# Design review: a helical minibinder against thiamine phosphate synthase

The target is thiamine phosphate synthase from Nocardioidaceae; the sequence used may be a single domain of it.

Target sequence: MTARLLVVVPRGGTRRLVSGPGFDVVREEDLTKCHSAREVAAVRGAPFVTISPVAPTISKPGYGPALGVDGVRAAVEAAGPMPVFALGGVTPANARSFLDVGAYGVAVMGPVLRSVDPMDVVASYLAVLS

Starting binder, 81 residues: MSQKERFREIERKYGDNEDKFLAAFKEFLIELVREGKMSLPLAAKLFLRLVYFFDEGDEDRESVIEEIAEALEAAEKEANQ

Predicted structure:
Amino acid sequence: MTARLLVVVPRGGTRRLVSGPGFDVVREEDLTKCHSAREVAAVRGAPFVTISPVAPTISKPGYGPALGVDGVRAAVEAAGPMPVFALGGVTPANARSFLDVGAYGVAVMGPVLRSVDPMDVVASYLAVLS
Amino acid sequence: MSQKERFREIERKYGDNEDKFLAAFKEFLIELVREGKMSLPLAAKLFLRLVYFFDEGDEDRESVIEEIAEALEAAEKEANQ
Repeated sequence: MTARLLVVVPRGGTRRLVSGPGFDVVREEDLTKCHSAREVAAVRGAPFVTISPVAPTISKPGYGPALGVDGVRAAVEAAGPMPVFALGGVTPANARSFLDVGAYGVAVMGPVLRSVDPMDVVASYLAVLS
Repeated sequence: MSQKERFREIERKYGDNEDKFLAAFKEFLIELVREGKMSLPLAAKLFLRLVYFFDEGDEDRESVIEEIAEALEAAEKEANQ
């Protein structure tokens, strides 16, 4: 596990992205997605998990309440040494708050894939993940 | 040899194979970051600039290569101040 930024490609995505300096491209179907610390605690044998949604998002109505920093902290505690990535509503402005409570990194999908300039978006996340 | 010149050598050596070119450029950028000569955000941005060129297929190759080369030159000058 090396990159602090995951760029998630949804099923049926048309843009080819490749992993680069500081970020790994991963397919959504390959993620072990968790929505609570209880689910994290039940995971066996995964190289990492995501915990979602961590902040409010408009793009998925009914996506359950945002877990917040406290939910991420609980997920990290449940994970022990297993890396946890914060997913769902992560912005450059809030990303560090999840790292501060022990998330290994963050995962983003919509902001990169919807952007006219994904290079700037990726760079903005990397700038805050030092 | 300057960062711009090193990039031009990578392009000359690997430029006919997208995958090899991208792999060599990635390693070059990571090395620059490791040596403290380039920020990680800029390295990612330049890498994705080349990826976008190959993915979209509607840009003049020489123009894109020069754009990246100029960005490397500018970054090297800033790092040397």

Every structure described here, and every gain, loss or tie, is a computed estimate and not a laboratory measurement.

## 1. P41I + F47L

The variant carrying P41I and F47L underperforms the starting design in silico by a wide margin, so the starting design stays the best design so far. Both substitutions are in the binder's helix 3. P41 rests against A123, L126 and A127 of the target, while F47 covers the target's V18, S19, G20 and P21. With both changed, the model gives no dependable placement, so no new contacts can be read. Leucine lacks phenylalanine's flat ring, which may matter at 47, but the pair cannot be separated here.

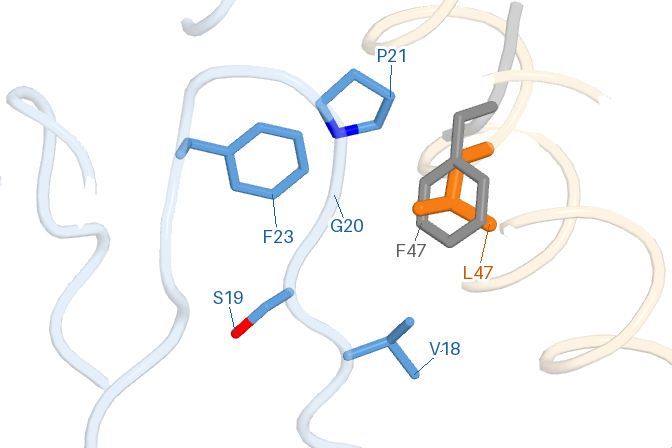
Close-up of F47L, with the old side chain in gray, the new one in orange and target residues V18, S19, G20, P21 and F23 in blue. In every panel, a dashed line is a polar contact in that particular model; only those that persist from model to model count as bonds in the text.

## 2. K45D

With the single substitution K45D, the variant is predicted to do far worse than the starting design, which is kept. K45, in the binder's helix 3, lies against the target's M119 and forms a salt bridge with the target's D120. Aspartate reverses the charge, and the predicted complex loses its reliable arrangement. The likely reason is electrostatic: a negative side chain cannot pair with D120 and would tend to repel it.

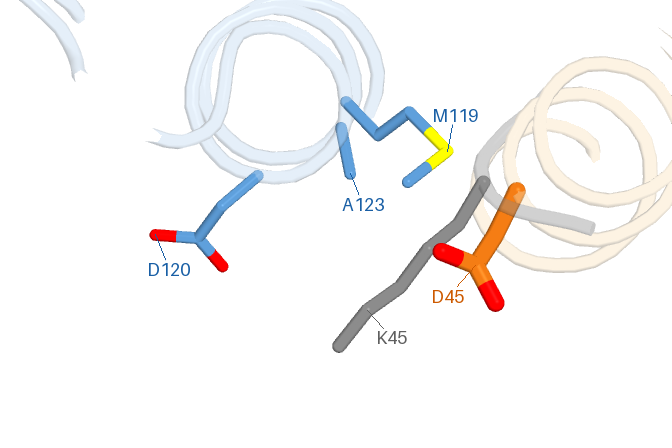
Close-up of K45D beside target residues M119, D120 and A123.

## 3. Y52F

Y52F outperforms the starting design in silico and becomes the best design so far. Position 52 is in the binder's helix 3. The tyrosine has no lasting contact with the target, whereas F52 sits against the target's P118 and M119. Elsewhere, the binder's K26 loses its contact with P21. Removing the hydroxyl leaves a fully nonpolar ring, which probably suits these two largely nonpolar neighbors better.

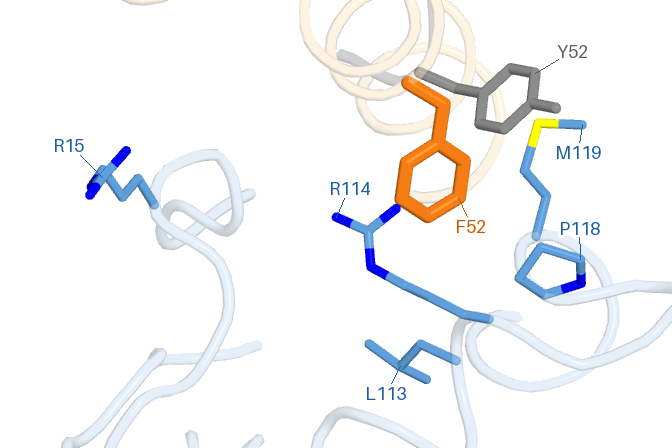
Close-up of Y52F with target residues R15, L113, R114, P118 and M119.

## 4. F47H

F47H, tried on the Y52F design, falls far behind it in the predictions, and F47 is retained. In the best design so far, this helix 3 phenylalanine touches the target's V18, S19, G20, P21 and F23. With histidine there, the model no longer commits to a binding arrangement. Histidine keeps an aromatic ring, but a smaller and more polar one, so aromaticity alone does not appear to be enough at this spot.

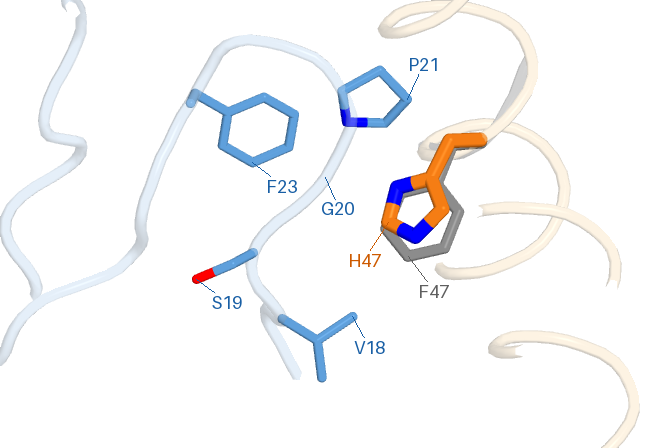
Close-up of F47H with target residues V18, S19, G20, P21 and F23.

## 5. K45D + E56K

Combining K45D with E56K gives a variant that underperforms the best design so far in silico, and neither substitution is carried forward. Both positions are in the binder's helix 3. K45 gives up its contact with the target's M119 and its salt bridge with D120, and D45 now places negative charge near that aspartate. E56, which has only a marginal contact with the target's R114, becomes a lysine close to the target's R15. Like charges facing each other at both sites are a plausible cause, though the two contributions are not isolated.

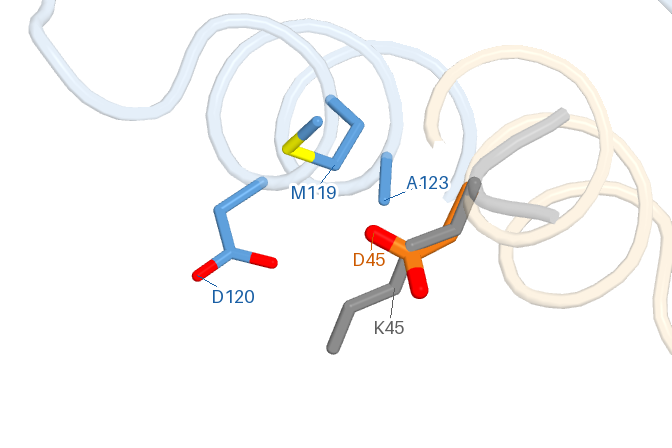
Close-up of K45D with target residues M119, D120 and A123.

## 6. A43Q + R49W + F54W + D55Q

This variant changes four helix 3 residues, A43Q, R49W, F54W and D55Q, and its predicted result is much poorer than that of the best design so far, which stands. Beforehand, A43 meets the target's P21, R49 lies along M119, and D55 contacts R16 and forms a salt bridge with R114. F54 has no stable target contact. Afterward the predicted placement is too uncertain to interpret. Loss of the negative charge at 55 may contribute, since arginines surround it, but four simultaneous changes leave the cause open.

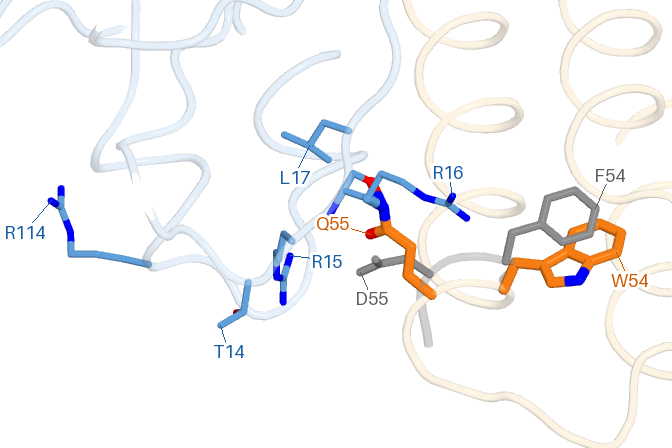
Close-up of D55Q and F54W with target residues T14, R15, R16, L17 and R114.

## 7. K26E

K26E is a single substitution in the binder's helix 2, and it underperforms the best design so far by a large margin in silico; K26 stays. The lysine side chain hydrogen-bonds to the backbone of the target's S19 and lies over S19 and G20. Once it is glutamate, the model cannot settle the complex with any assurance. The reversed charge is the most obvious suspect, although the contacts alone do not prove it.

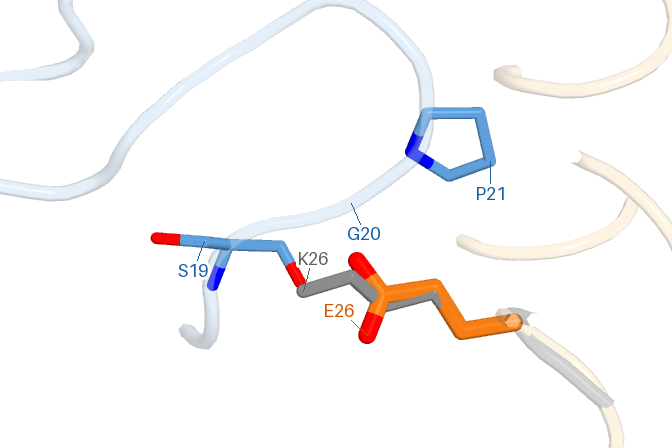
Close-up of K26E, with the variant laid onto the earlier design's pose and target residues S19, G20 and P21 drawn.

## 8. F52S

Replacing the newly adopted phenylalanine, F52S underperforms the best design so far in silico, and F52 is kept. F52 leans on the target's P118 and M119 from the binder's helix 3; S52 has no lasting contact with the target. K26 gains a contact with P21, which evidently does not make up the difference. Serine is small and polar, so it probably cannot replace the nonpolar surface that phenylalanine offers.

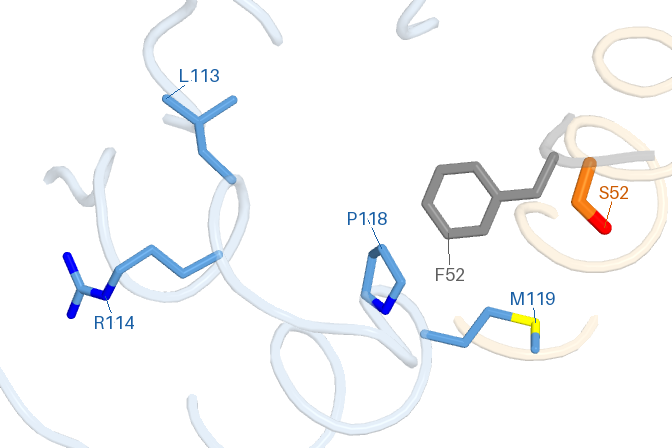
Close-up of F52S with target residues L113, R114, P118 and M119.

## 9. A23E + A24K + V51S + D55E

A variant with A23E and A24K in helix 2, and V51S and D55E in helix 3, outperforms its predecessor in silico, so all four substitutions are carried forward. Positions 23 and 24 have no stable target contact before or after. At 51, a clear contact with the target's V18 shrinks to a marginal one. At 55, D55 touches R16 and pairs with R114; E55 instead contacts R15 and R16, forms a salt bridge with R15 and hydrogen-bonds to the backbone of R16. K26 regains P21, while the binder's E18 loses its salt bridge with R16. The longer acidic side chain at 55 may help, but the group is untested piece by piece.

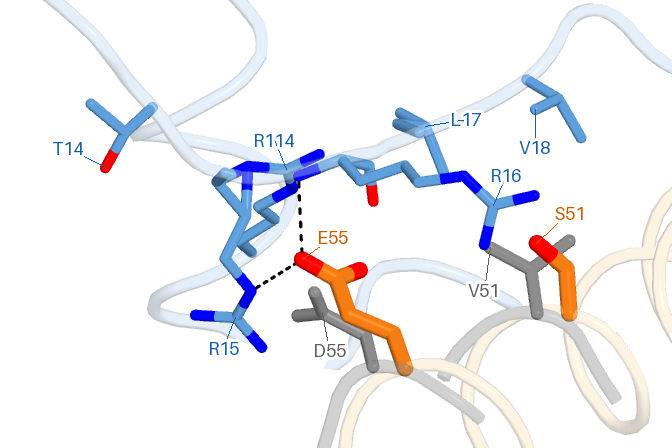
Close-up of D55E and V51S with target residues T14, R15, R16, L17, V18 and R114.

## 10. F47Y

F47Y adds only a hydroxyl group to the ring, yet the variant is predicted to be far worse than the best design so far, and F47 remains. That phenylalanine touches V18, S19, G20, P21 and F23 of the target. With tyrosine, the model offers no arrangement worth trusting. The added polar group is probably unwelcome in this close, mostly nonpolar contact.

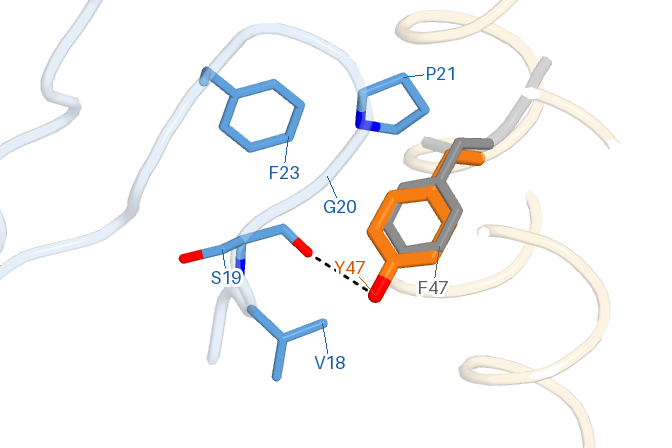
Close-up of F47Y with target residues V18, S19, G20, P21 and F23.

## 11. K26N + I30L + F47Q + E55W

Four substitutions, K26N and I30L in helix 2 with F47Q and E55W in helix 3, yield a variant that badly underperforms the best design so far in silico. None is kept. K26 holds the S19 backbone and covers S19, G20 and P21; I30 also touches P21; F47 spans V18 through F23, apart from G22; and E55 engages R15 and R16. The altered interface cannot be placed reliably. Two charged side chains and one large nonpolar ring disappear together, a combination likely to be costly, with no way to apportion the loss.

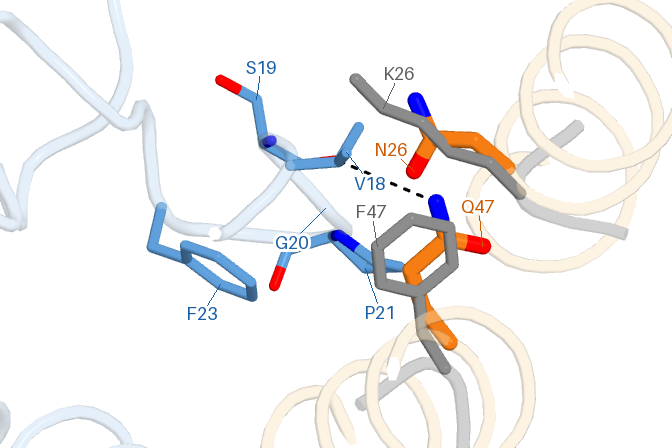
Close-up of F47Q and K26N with target residues V18, S19, G20, P21 and F23.

## 12. I30E

I30E, a lone change in the binder's helix 2, outperforms the best design so far in silico and takes its place. Both the isoleucine and the glutamate contact the target's P21. The binder's K26 loses its hydrogen bond to the S19 backbone, so the contact list does not account for the gain. One possibility is that glutamate's nonpolar stem can serve at P21 while its charged end stays in water.

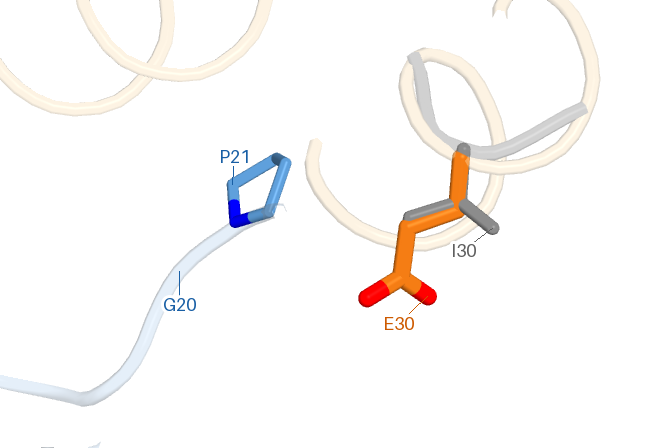
Close-up of I30E with target residues G20 and P21.

## 13. A43S + F47L

Pairing A43S with F47L produces a variant far below the best design so far in the predictions, and both original residues stay. In helix 3 of the binder, A43 meets P21 of the target, and F47 covers V18, S19, G20, P21 and F23. After the change there is no firm predicted interface to compare. Leucine's lack of an aromatic ring may again be important, but A43S is present too, so the blame cannot be assigned.

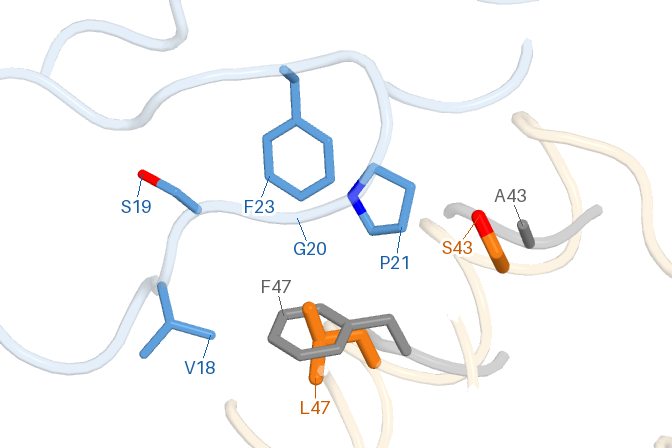
Close-up of F47L and A43S with target residues V18, S19, G20, P21 and F23.

## 14. F47S

F47S on its own underperforms the best design so far in silico, again by a wide margin, and is dropped. Here the new contacts can be read: S47 reaches only P21, where F47 touches V18, S19, G20, P21 and F23 of the target. The binder's S51 picks up V18, but its D19 loses a salt bridge with R16. Serine is simply too small to cover the same surface, which plausibly explains much of the drop.

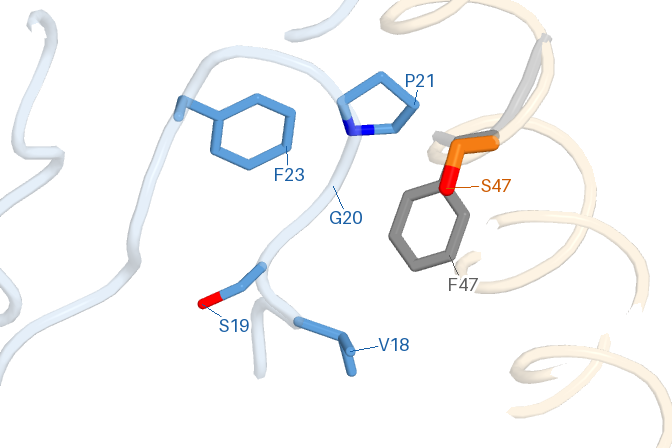
Close-up of F47S with target residues V18, S19, G20, P21 and F23.

## 15. E18D + L29A + P41H + E55V

The variant with E18D and L29A in helix 2, plus P41H and E55V in helix 3, is predicted to be much worse than the best design so far, which is unchanged. D18 loses the salt bridge that E18 makes with the target's R16, and A29 no longer meets P21. H41 keeps A123 but gives up L126 and A127. V55 has only a marginal contact with R16, in place of packing on R15 and R16 and a hydrogen bond to the R16 backbone. K45 also loses A123. The broad loss of contacts fits the result, without singling out one substitution.

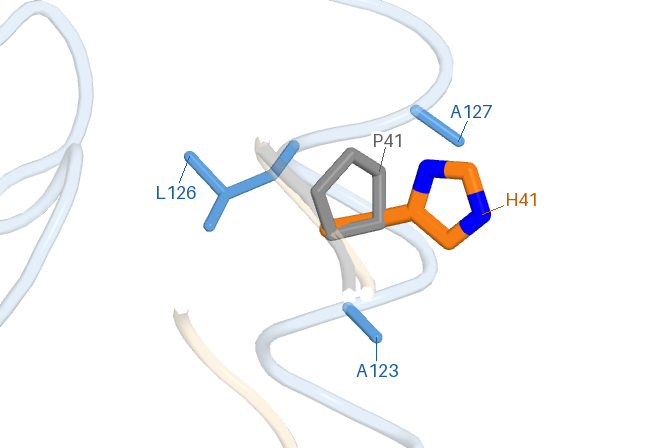
Close-up of P41H with target residues A123, L126 and A127.

## 16. F53Y

F53Y performs on par with the best design so far in silico, so the phenylalanine is simply left in place. Position 53 is in the binder's helix 3, and neither F53 nor Y53 has a stable contact with the target. A hydroxyl added away from the interface would be expected to matter little to binding, in keeping with this neutral prediction.

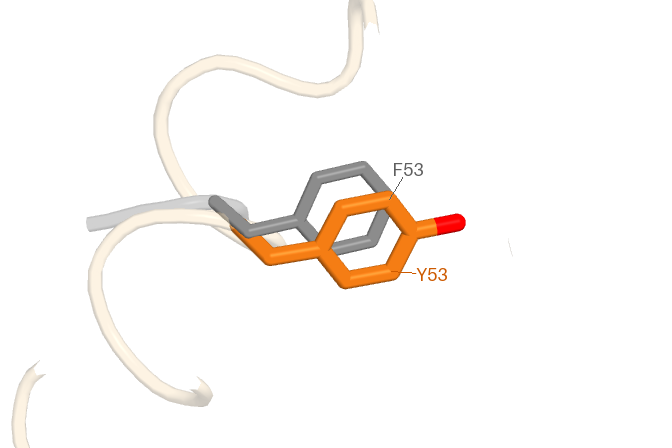
Close-up of F53Y, where no target residue is close enough to be drawn.

## 17. K26T + K45Y + L48Y + S51V

With K26T in helix 2 and K45Y, L48Y and S51V in helix 3, the variant underperforms the best design so far by a large margin in silico, and all four changes are discarded. K26 lies on G20 and P21. K45 touches M119 and A123 and pairs with D120. L48 fits against F23, M119 and V122, and S51 grazes V18. The predicted complex afterward is too unsettled to yield contacts. Losing lysine's positive charge opposite D120 is one likely problem, but it is not tested separately here.

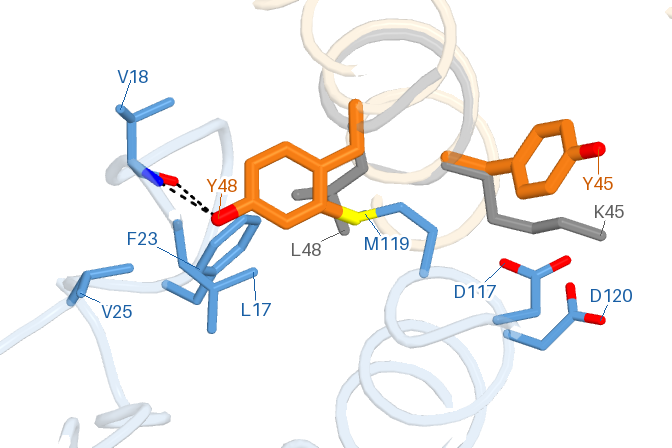
Close-up of L48Y and K45Y with target residues L17, V18, F23, V25, D117, M119 and D120.

## 18. A44I + E55W

A44I and E55W, both in the binder's helix 3, together give a variant that trails the best design so far by a wide margin in the predictions; A44 and E55 stay. A44 contacts F23 of the target, and E55 lies along R15 and R16 with a hydrogen bond to the R16 backbone. No credible new arrangement emerges. Tryptophan cannot supply glutamate's negative charge beside the arginines, a reasonable suspect, though the bulkier residue at 44 could equally be at fault.

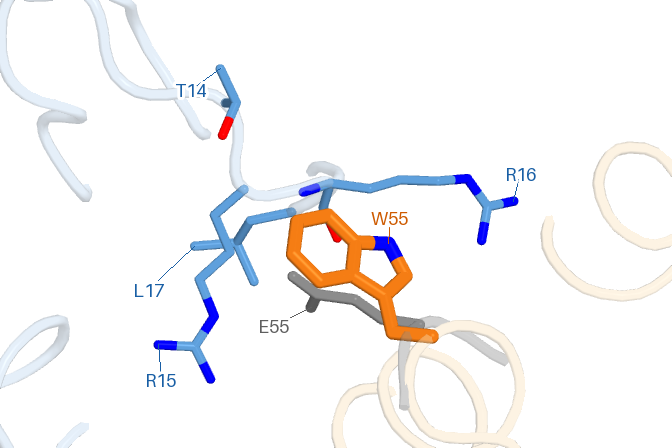
Close-up of E55W, with the variant laid onto the earlier design's pose and target residues T14, R15, R16 and L17 drawn.

## 19. D19E + F52I

D19E in helix 2 and F52I in helix 3 form a variant that outperforms the best design so far in silico, and both are adopted. The contacts do not explain why. D19 has a salt bridge with the target's R16 that E19 lacks, and F52 rests on L17, P118 and M119, whereas I52 only grazes P118 and M119. Isoleucine does keep position 52 nonpolar, but the pair was not split, so neither change can claim the gain.

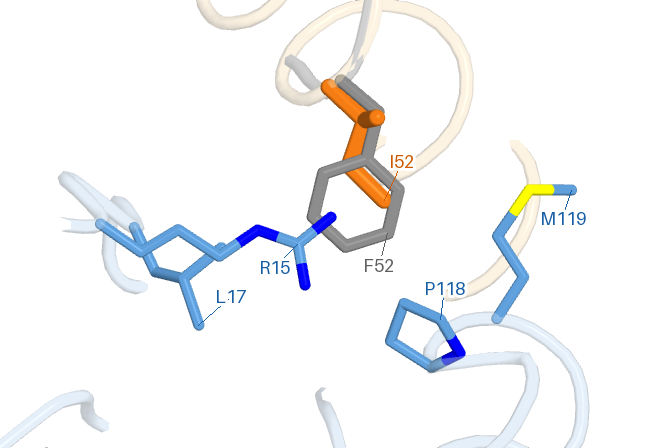
Close-up of F52I with target residues R15, L17, P118 and M119.

## The final design

The D19E + F52I variant is the overall best, and it is predicted to be far better than the starting design. It differs from that start by D19E, A23E, A24K, I30E, V51S, Y52I and D55E.

Final binder sequence: MSQKERFREIERKYGDNEEKFLEKFKEFLEELVREGKMSLPLAAKLFLRLSIFFEEGDEDRESVIEEIAEALEAAEKEANQ

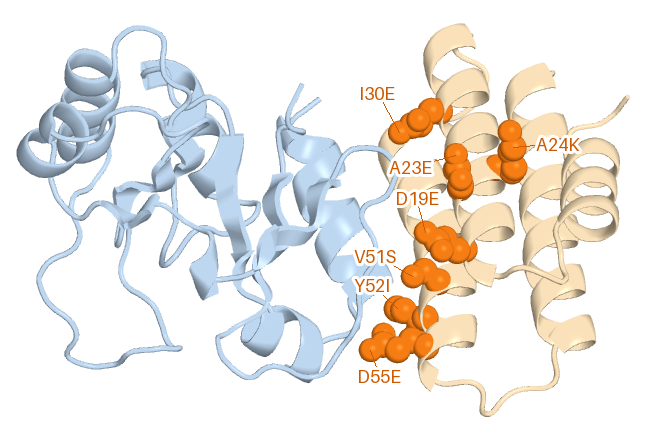
The whole final complex, with the target in pale blue, the binder in pale orange and the side chains that differ from the start shown as orange spheres.

## What this target wants from a binder

The predictions favor a large, nonpolar aromatic side chain at binder position 47, against the target's V18 to P21 stretch and F23. Histidine, tyrosine and serine each fail there alone; leucine and glutamine fail only in company. Keep phenylalanine.

Position 45 favors a positive charge facing D120. Aspartate is strongly disfavored by itself, so avoid negative charge here. Lysine is also favored at 26, near S19, G20 and P21: glutamate fails alone, while asparagine and threonine fail within larger groups. Its hydrogen bond to S19 seems dispensable, since the final design lacks it.

Position 52 favors a nonpolar side chain near P118 and M119. Phenylalanine improves on tyrosine and serine reverses the benefit; isoleucine is acceptable in the final context, though its own effect is unresolved. At 30, glutamate beats isoleucine beside P21, a reminder that an edge contact need not be greasy.

Near R15 and R16, an acidic residue at 55 is the safer choice. Glutamate arrives in a successful group, while glutamine, valine and tryptophan appear only in unsuccessful ones. E56 adds a salt bridge with R15 in the final model.

L29, L40, P41, A43, A44, L48 and R49 complete the predicted interface. L40 was never varied and the others changed only in groups, so the cautious course is to keep them and test any replacement singly.